# Substitutions in a minibinder against YhbY

The target is the ribosome assembly RNA-binding protein YhbY from Erysipelothrix sp.

Target sequence: MILNNQQKKFLKSLGHELRAVVMVGKDGVNPALILNLKQALNAHELVKVSMLNTSPITVNEAAIELASETKSEVVSKVGRVIVLYKQSEKKLIQLPK

Starting binder sequence: SNFEDLDPDLFMKKVREYKPEVMEVAKYQDDYNVAKALARKVVAKMIKGGDEPVFKWLVIMVFDNGYPKAGNILKEVWDELMAQQ

Folding the sequences together gives this model.
Amino acid sequence: MILNNQQKKFLKSLGHELRAVVMVGKDGVNPALILNLKQALNAHELVKVSMLNTSPITVNEAAIELASETKSEVVSKVGRVIVLYKQSEKKLIQLPK
Amino acid sequence: SNFEDLDPDLFMKKVREYKPEVMEVAKYQDDYNVAKALARKVVAKMIKGGDEPVFKWLVIMVFDNGYPKAGNILKEVWDELMAQQ
């Protein structure tokens, strides 16, 4: 799915209301984390991920890997926090045109 | 459709307006009677305001933040109040 700039800005604003419930820690990006993240994206479409101090990879590396592995879009990357979006078949989040 | 266009600034203003009361429901989610009373108050406001898309997002937000009982209570209350109209 291709998001336009207004849609990305809107999703970023929604992301401010979320807390990070997915963490990248000492094991970095790994299959269990990817499975957990896929399930969260399918259930909620917009998920906030936080990098723990123990992470062996940077926030930039994590954003690329997480988006690639989950086939999601990075809508925000600020400090150690990544917000990912993937529209589900239920289309839970209404996007602006 | 023109009537389905979402105004992002107005939408986010409404989200911020209702969020504190919705989070009170989340805070008390383990006390069903308290949570339901709080939910009835804020959900009634969202219904009166015609804010169903905002309500749906706030339910998603509540689940995504780890408050599933509150999310279910909010949905239950929405359905009850809509049935009374």

All structures and binding outcomes here come from computational prediction, not from measurement.

## Round 1: P8V and V15F

Together, P8V and V15F in the binder's first helix are predicted to destabilize the complex severely relative to the starting design. Binder Pro8 rests against target Gln6 and Pro96, and binder Val15 against target Glu17. Valine lacks proline's rigid ring and phenylalanine needs more room, so either could spoil the fit. The variant has no reliable pose in which to check, and the starting design remains the current lead.

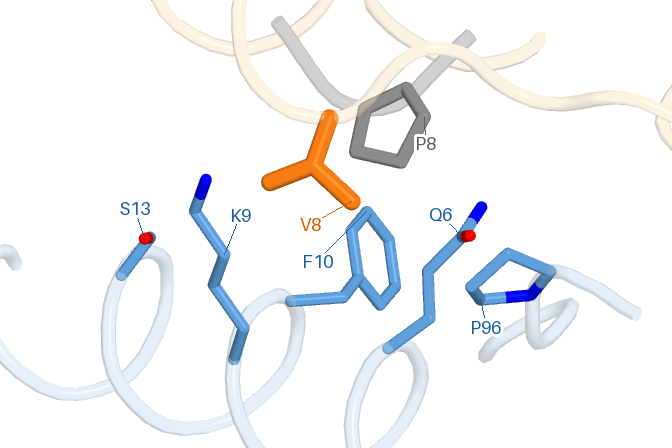
P8V near target Gln6, Phe10 and Pro96, with the old side chain gray, the new one orange and target residues blue. Throughout, dashed lines are the polar contacts of just the one model drawn; only those that persist from model to model count as bonds in the text.

## Round 2: I60T and F63P

The pair I60T and F63P, in the binder's third helix, is predicted to destabilize the complex. Ile60 lies against target His44 and Leu92, while Phe63 only grazes target His44. Threonine offers less nonpolar surface and proline tends to break helices. Both are plausible costs, but the variant's placement is too uncertain to separate them, and neither is kept.

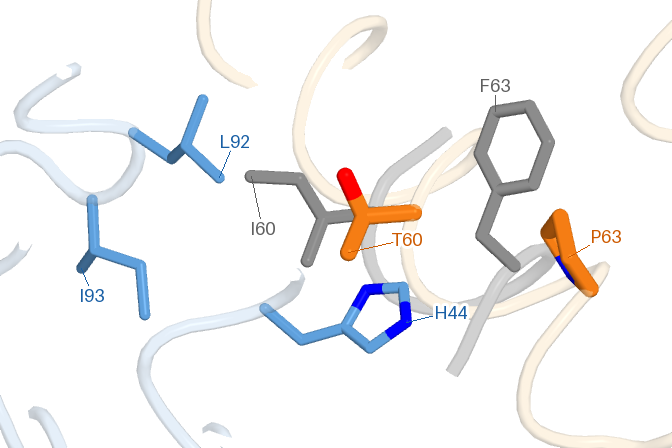
I60T and F63P with target His44, Leu92 and Ile93.

## Round 3: E4A, K19Q and F63Y

A large predicted destabilization follows E4A, K19Q and F63Y, and all three are dropped. Binder Lys19 forms a salt bridge with target Glu17, which neutral glutamine cannot reproduce. That is the most obvious suspect, since binder Glu4 hydrogen-bonds to target Gln94 through backbone and binder Phe63 makes little contact. With no dependable pose, this remains an inference.

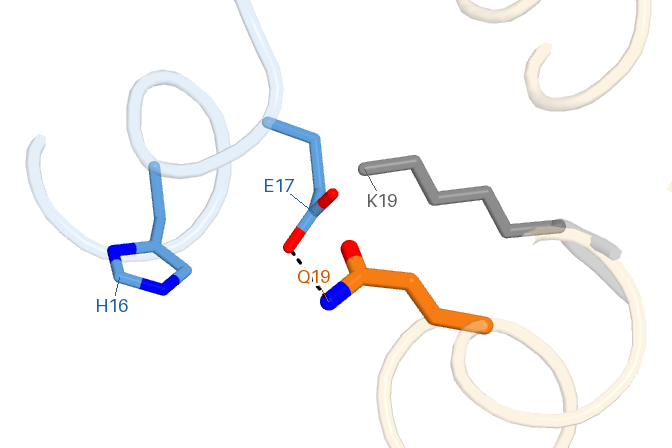
K19Q beside target His16 and Glu17.

## Round 4: S1Q, E4S and L6K

Changing the binder's opening loop with S1Q, E4S and L6K is predicted to destabilize the complex greatly, so the current lead stands. Ser1 has no consistent partner, and Glu4 makes a backbone hydrogen bond. Leu6, however, nestles against target Phe10, Gln94 and Pro96. A charged lysine probably suits this largely nonpolar patch poorly, although the variant cannot be placed with confidence.

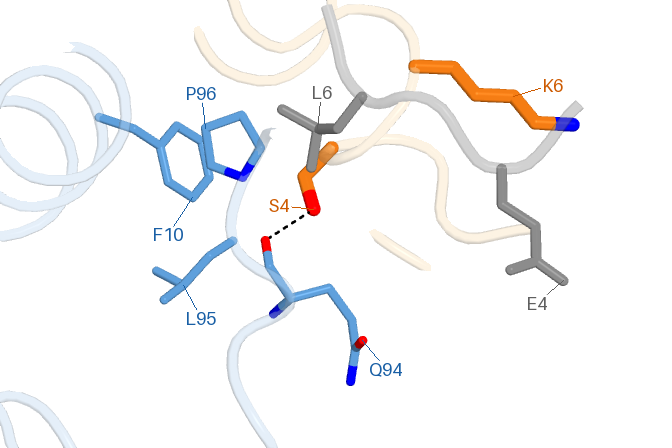
L6K and E4S with target Phe10, Gln94, Leu95 and Pro96.

## Round 5: W57F and F63M

W57F and F63M are predicted to stabilize the complex substantially, and this variant becomes the current lead. In the binder's third helix, Trp57 touches target Leu14, Leu18, Leu46 and Ile93. Phe57 keeps the first two, gives up the others and adds target Glu17. Met63, like the phenylalanine before it, hardly meets target His44.

Elsewhere, binder Pro8 gains contact with target Phe10, binder Pro53 with target Gln94, and binder Ile60 with target Ile93. Binder Glu4 loses its backbone hydrogen bond, and binder Asp64 leaves target Leu18. The smaller ring at 57 may let neighboring residues settle closer, though its effect is not separated from that of F63M.

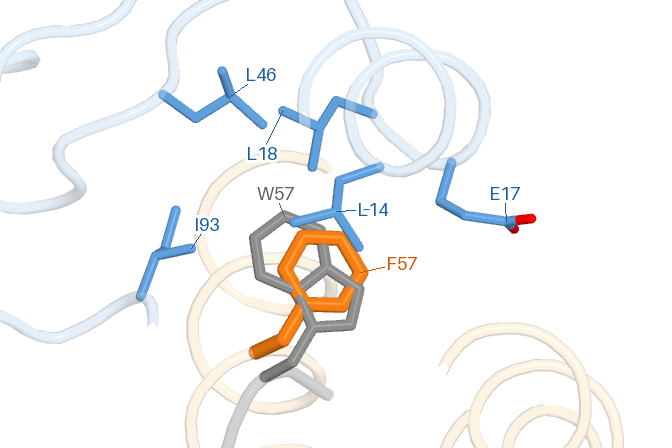
W57F among target Leu14, Glu17, Leu18, Leu46 and Ile93.

## Round 6: F3A, M12A and I60L

With F3A, M12A and I60L, the complex is predicted to be sharply destabilized, and none is retained. Binder Phe3 only brushes the target, but binder Met12 covers target Ser13 and Leu14, and binder Ile60 now meets target His44, Leu92 and Ile93. Alanine shortens the reach at 12, and leucine shifts the branch point at 60. Lost packing is a reasonable guess, as no trustworthy pose emerges.

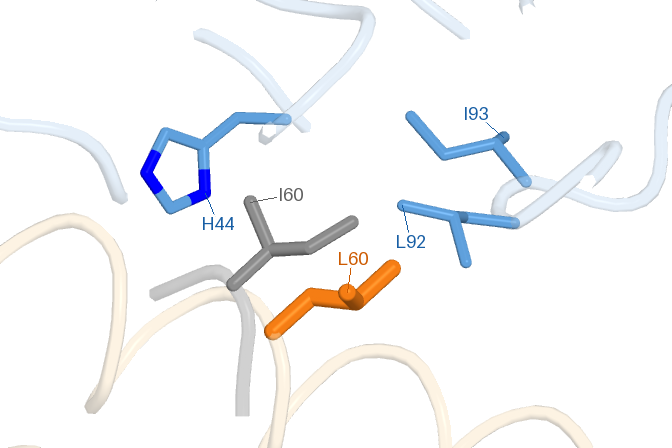
I60L against target His44, Leu92 and Ile93.

## Round 7: F11L and M61K

The combination of F11L and M61K is predicted to destabilize the complex heavily and is set aside. Binder Phe11 sits against target Phe10 and Leu14, and binder Met61 against target Glu17 and Leu18. Lysine might seem a good partner for the glutamate, but it would also bring charge beside a leucine, while F11L removes an aromatic ring. The uncertain pose leaves both explanations open.

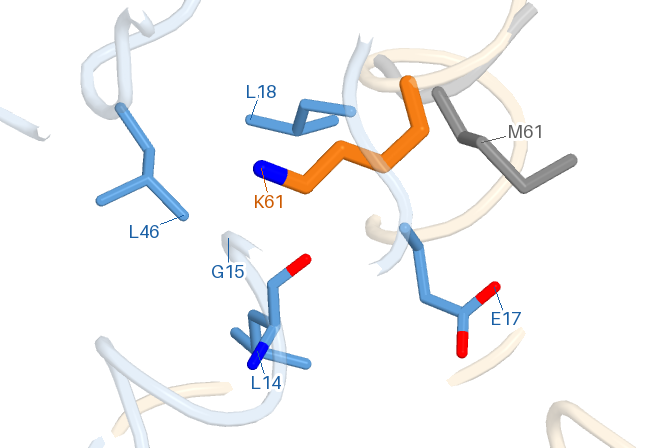
M61K laid onto the earlier design's pose, near target Leu14, Glu17, Leu18 and Leu46.

## Round 8: E4Q, F11H and M63E

E4Q, F11H and M63E are predicted to stabilize the complex, and all three pass into the current lead. Binder Glu63 hydrogen-bonds to target His44, which methionine scarcely touched; a carboxylate is a natural acceptor for a histidine NH. Binder His11 keeps a ring against target Phe10 but loses target Leu14, and binder Gln4 remains peripheral.

Binder Asp64 also changes partners, leaving target His44 to touch target Leu18 and hydrogen-bond to the backbone of target Arg19. Binder Met61 loses contact with target Leu18. The new polar bonds may explain the gain, but no single substitution can be credited.

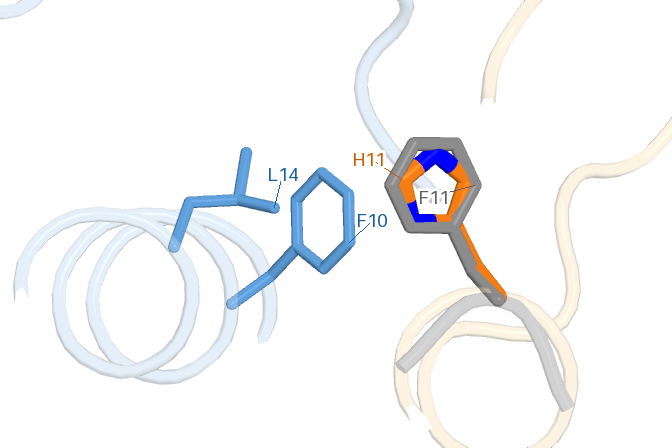
F11H beside target Phe10 and Leu14.

## Round 9: K56I, F57I and D64G

Strong destabilization is predicted for K56I, F57I and D64G, leaving the current lead unchanged. Binder Ile56 makes fuller contact with target Leu92 than lysine did. Binder Ile57, however, touches target Phe10 and Leu14 and gives up target Glu17 and Leu18. Binder Gly64 loses both the packing on target Leu18 and the bond to target Arg19, and glycine also favors helices poorly. These losses appear to outweigh small gains elsewhere, such as binder Met12 reaching target Phe10.

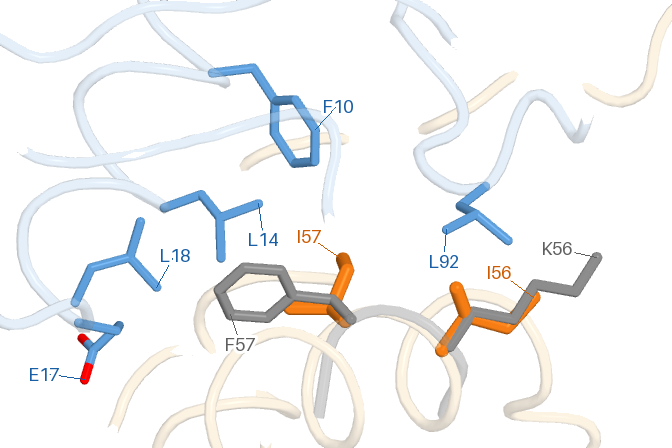
F57I and K56I with target Phe10, Leu14, Glu17, Leu18 and Leu92.

## Round 10: P8L and E63T

P8L with E63T is predicted to destabilize the complex markedly, and both are discarded. Binder Pro8 fits against target Gln6, Phe10 and Pro96, where leucine may be too bulky. Threonine at 63 may be too short to preserve the hydrogen bond to target His44. No reliable pose is available to confirm either idea.

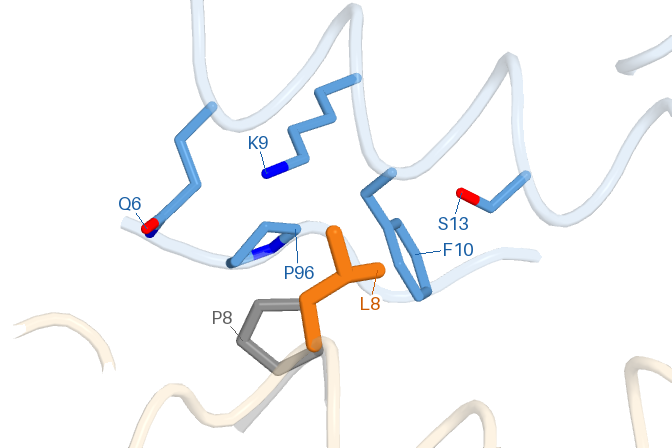
P8L laid onto the earlier design's pose, near target Gln6, Phe10 and Pro96.

## Round 11: Q4N, H11F and F57I

The set Q4N, H11F and F57I is predicted to destabilize the complex considerably and is not adopted. Binder Asn4 stays at the margin, and restoring binder Phe11 recovers contact with target Leu14. Binder Ile57 touches target Leu14 and Ile93 but again loses target Glu17 and Leu18. Binder Ile60 loses target Ile93, and binder Asp64 trades target Leu18 and Arg19 for Val21 and His44. Since both Ile57 variants show the same lost contacts at 57, a branched side chain seems a poor stand-in for the flat ring.

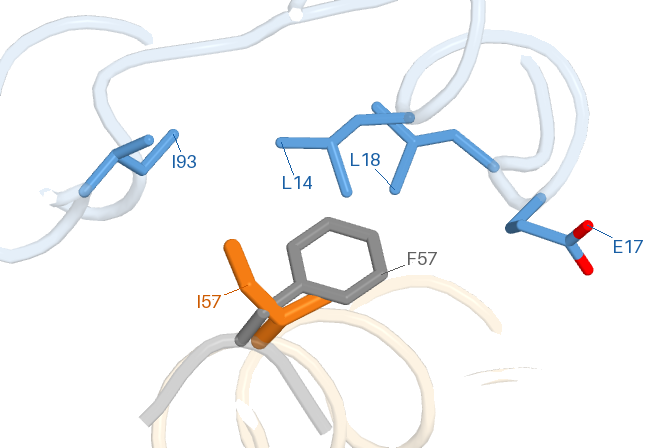
F57I among target Leu14, Glu17, Leu18 and Ile93.

## Round 12: L6S, F57A and N65D

The complex is predicted to be greatly destabilized by L6S, F57A and N65D, so the current lead holds. Serine and alanine strip nonpolar surface from binder positions 6 and 57, which cover target Phe10 and Leu14 respectively. Binder Asn65 hydrogen-bonds to the backbone of target Glu17, and aspartate lacks its donor amide group. Any of these could contribute, and the variant's binding mode is unresolved.

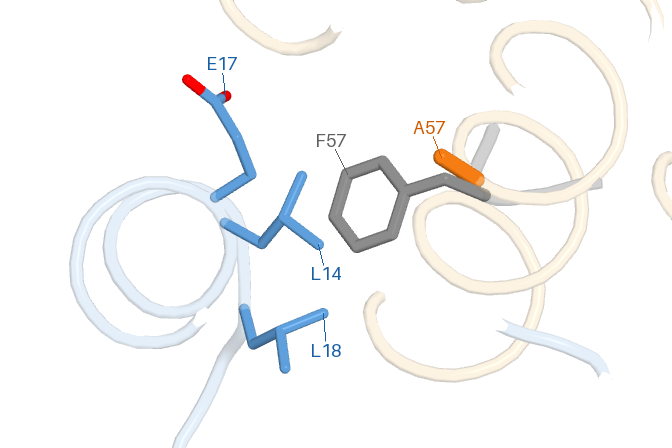
F57A laid onto the earlier design's pose, with target Leu14, Glu17 and Leu18.

## Round 13: H11N and E63R

H11N and E63R bring a large predicted destabilization and are not carried forward. Asparagine removes the binder's ring against target Phe10. Arginine replaces the acceptor facing target His44 with a longer, positively charged donor. Both changes could undo existing contacts, though there is no convincing pose to show it.

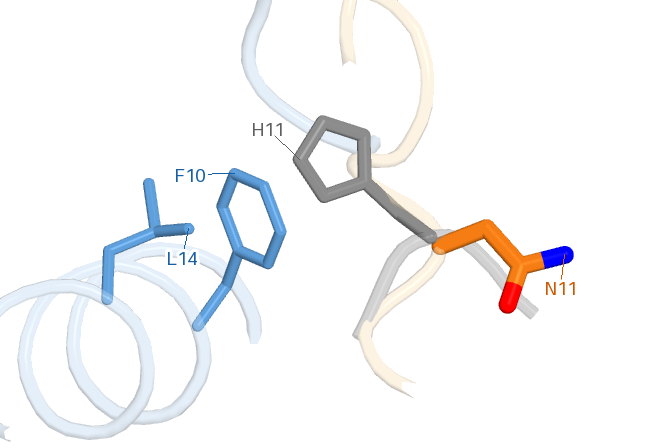
H11N laid onto the earlier design's pose, beside target Phe10 and Leu14.

## Round 14: V15Y and D64V

V15Y and D64V are predicted to stabilize the complex, and the pair joins the current lead. Binder Tyr15 packs against target Glu17 as valine did and adds a hydrogen bond, an interaction well suited to its hydroxyl. Binder Val64 gives up the bond to the backbone of target Arg19 but touches both target Leu18 and His44.

Binder Asn65 now bonds to that Arg19 backbone, binder Glu63 adds packing against target His44, and binder Met61 moves from target Glu17 to Leu18. Binder Met12 loses target Ser13. Valine may suit the leucine's nonpolar surface better than aspartate, but the gain belongs to the two substitutions jointly.

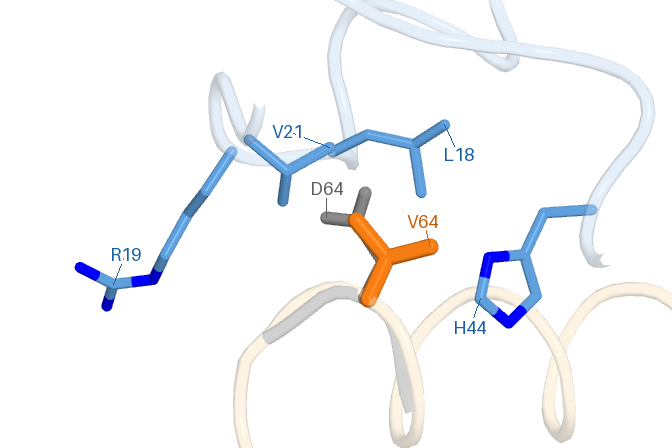
D64V with target Leu18, Arg19, Val21 and His44.

## Round 15: L6Q and N65W

Introducing L6Q and N65W is predicted to destabilize the complex severely, and neither stays. Glutamine puts a polar group where binder Leu6 meets target Phe10 and Pro96. Tryptophan is probably too large to reproduce the hydrogen bonds from binder Asn65 to the backbone of target Glu17 and Arg19. The variant's position on the target is uncertain.

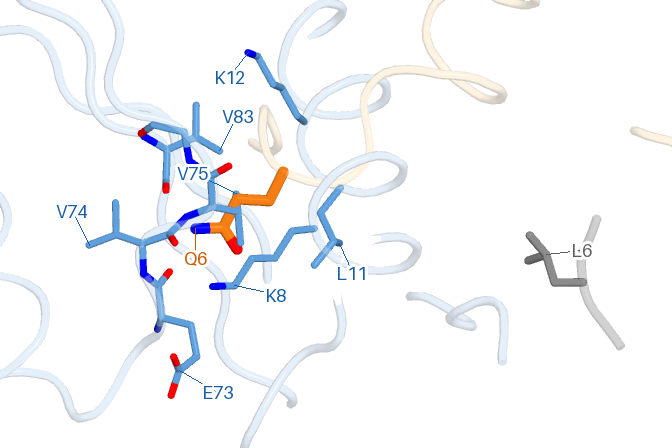
L6Q laid onto the earlier design's pose, with target residues including Lys8, Leu11, Lys12, Glu73 and Val75.

## Round 16: L6Q and V64W

Paired with V64W, L6Q again gives a large predicted destabilization, and the current lead is kept. Tryptophan may crowd the space that binder Val64 occupies by target Leu18 and His44. The recurrence of L6Q suggests that losing the leucine is costly, but it is never tested alone, and this variant also lacks a credible pose.

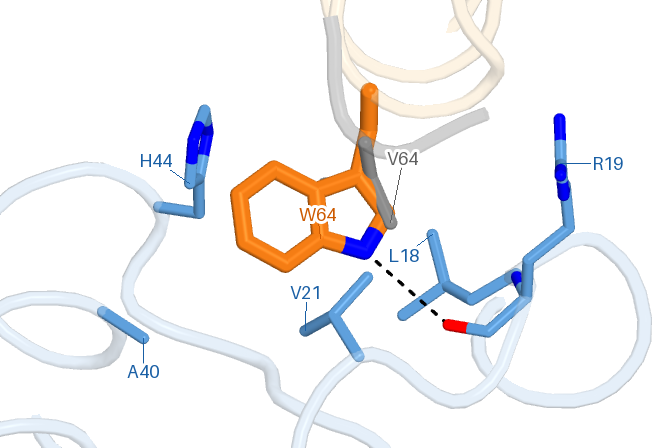
V64W near target Leu18, Arg19, Val21, Ala40 and His44.

## Round 17: K19H and F57E

K19H and F57E are predicted to destabilize the complex strongly and are rejected. Histidine is shorter than lysine and mostly neutral, so it is unlikely to maintain the salt bridge to target Glu17. Glutamate at binder position 57 would put negative charge beside that same residue and against target Leu14 and Leu18. Without a settled pose, these remain chemical inferences.

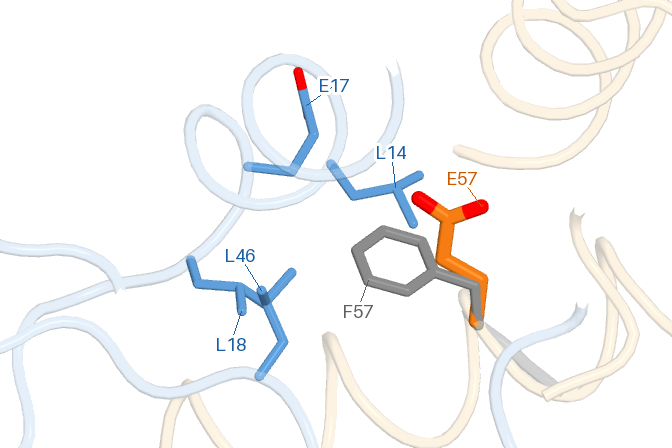
F57E laid onto the earlier design's pose, with target Leu14, Glu17, Leu18 and Leu46.

## The final design

The best design is the one from round 14, carrying E4Q, F11H, V15Y, W57F, F63E and D64V. Its interface is modelled with confidence, and its complex is predicted to be much more stable than the starting one.

Final binder sequence: SNFQDLDPDLHMKKYREYKPEVMEVAKYQDDYNVAKALARKVVAKMIKGGDEPVFKFLVIMVEVNGYPKAGNILKEVWDELMAQQ

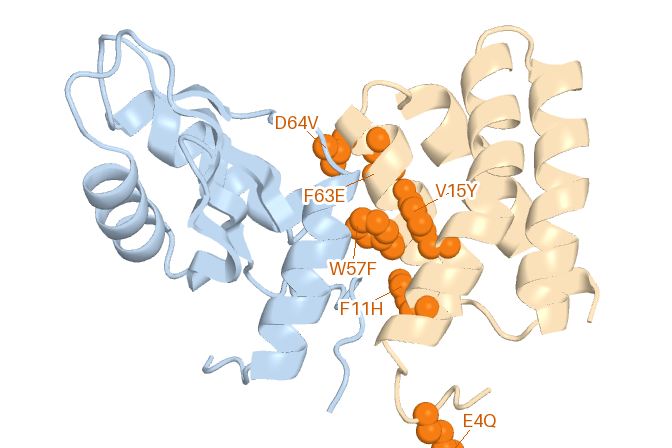
The whole final complex, with the target pale blue, the binder pale orange and side chains that differ from the start as orange spheres.

## What the predictions favor against YhbY

Most of the packing is nonpolar. The predictions favor binder Leu6 and Pro8 against target Phe10 and Pro96, with a ring such as His11 also facing target Phe10. Binder Met12, Phe57, Met61 and a compact Val64 cover target Leu14 and Leu18. Binder Ile60 meets target His44, Leu92 and Ile93, while binder Pro53 and Lys56 touch target Gln94 and Leu92 respectively.

Polar partners complete the interface. Target Glu17 takes a salt bridge from binder Lys19 and a hydrogen bond from binder Tyr15. Target His44 pairs with binder Glu63, and the backbone of target Glu17 and Arg19 with binder Asn65.

The predictions disfavor binder variants with polar residues at 6, nonaromatic residues at 11 or 57, glycine or tryptophan at 64, or replacements for Pro8, Lys19, Ile60 or Asn65. Exchanging Glu63 for threonine or arginine is also disfavored. Every round changes several residues at once, so these preferences are inferred from combinations.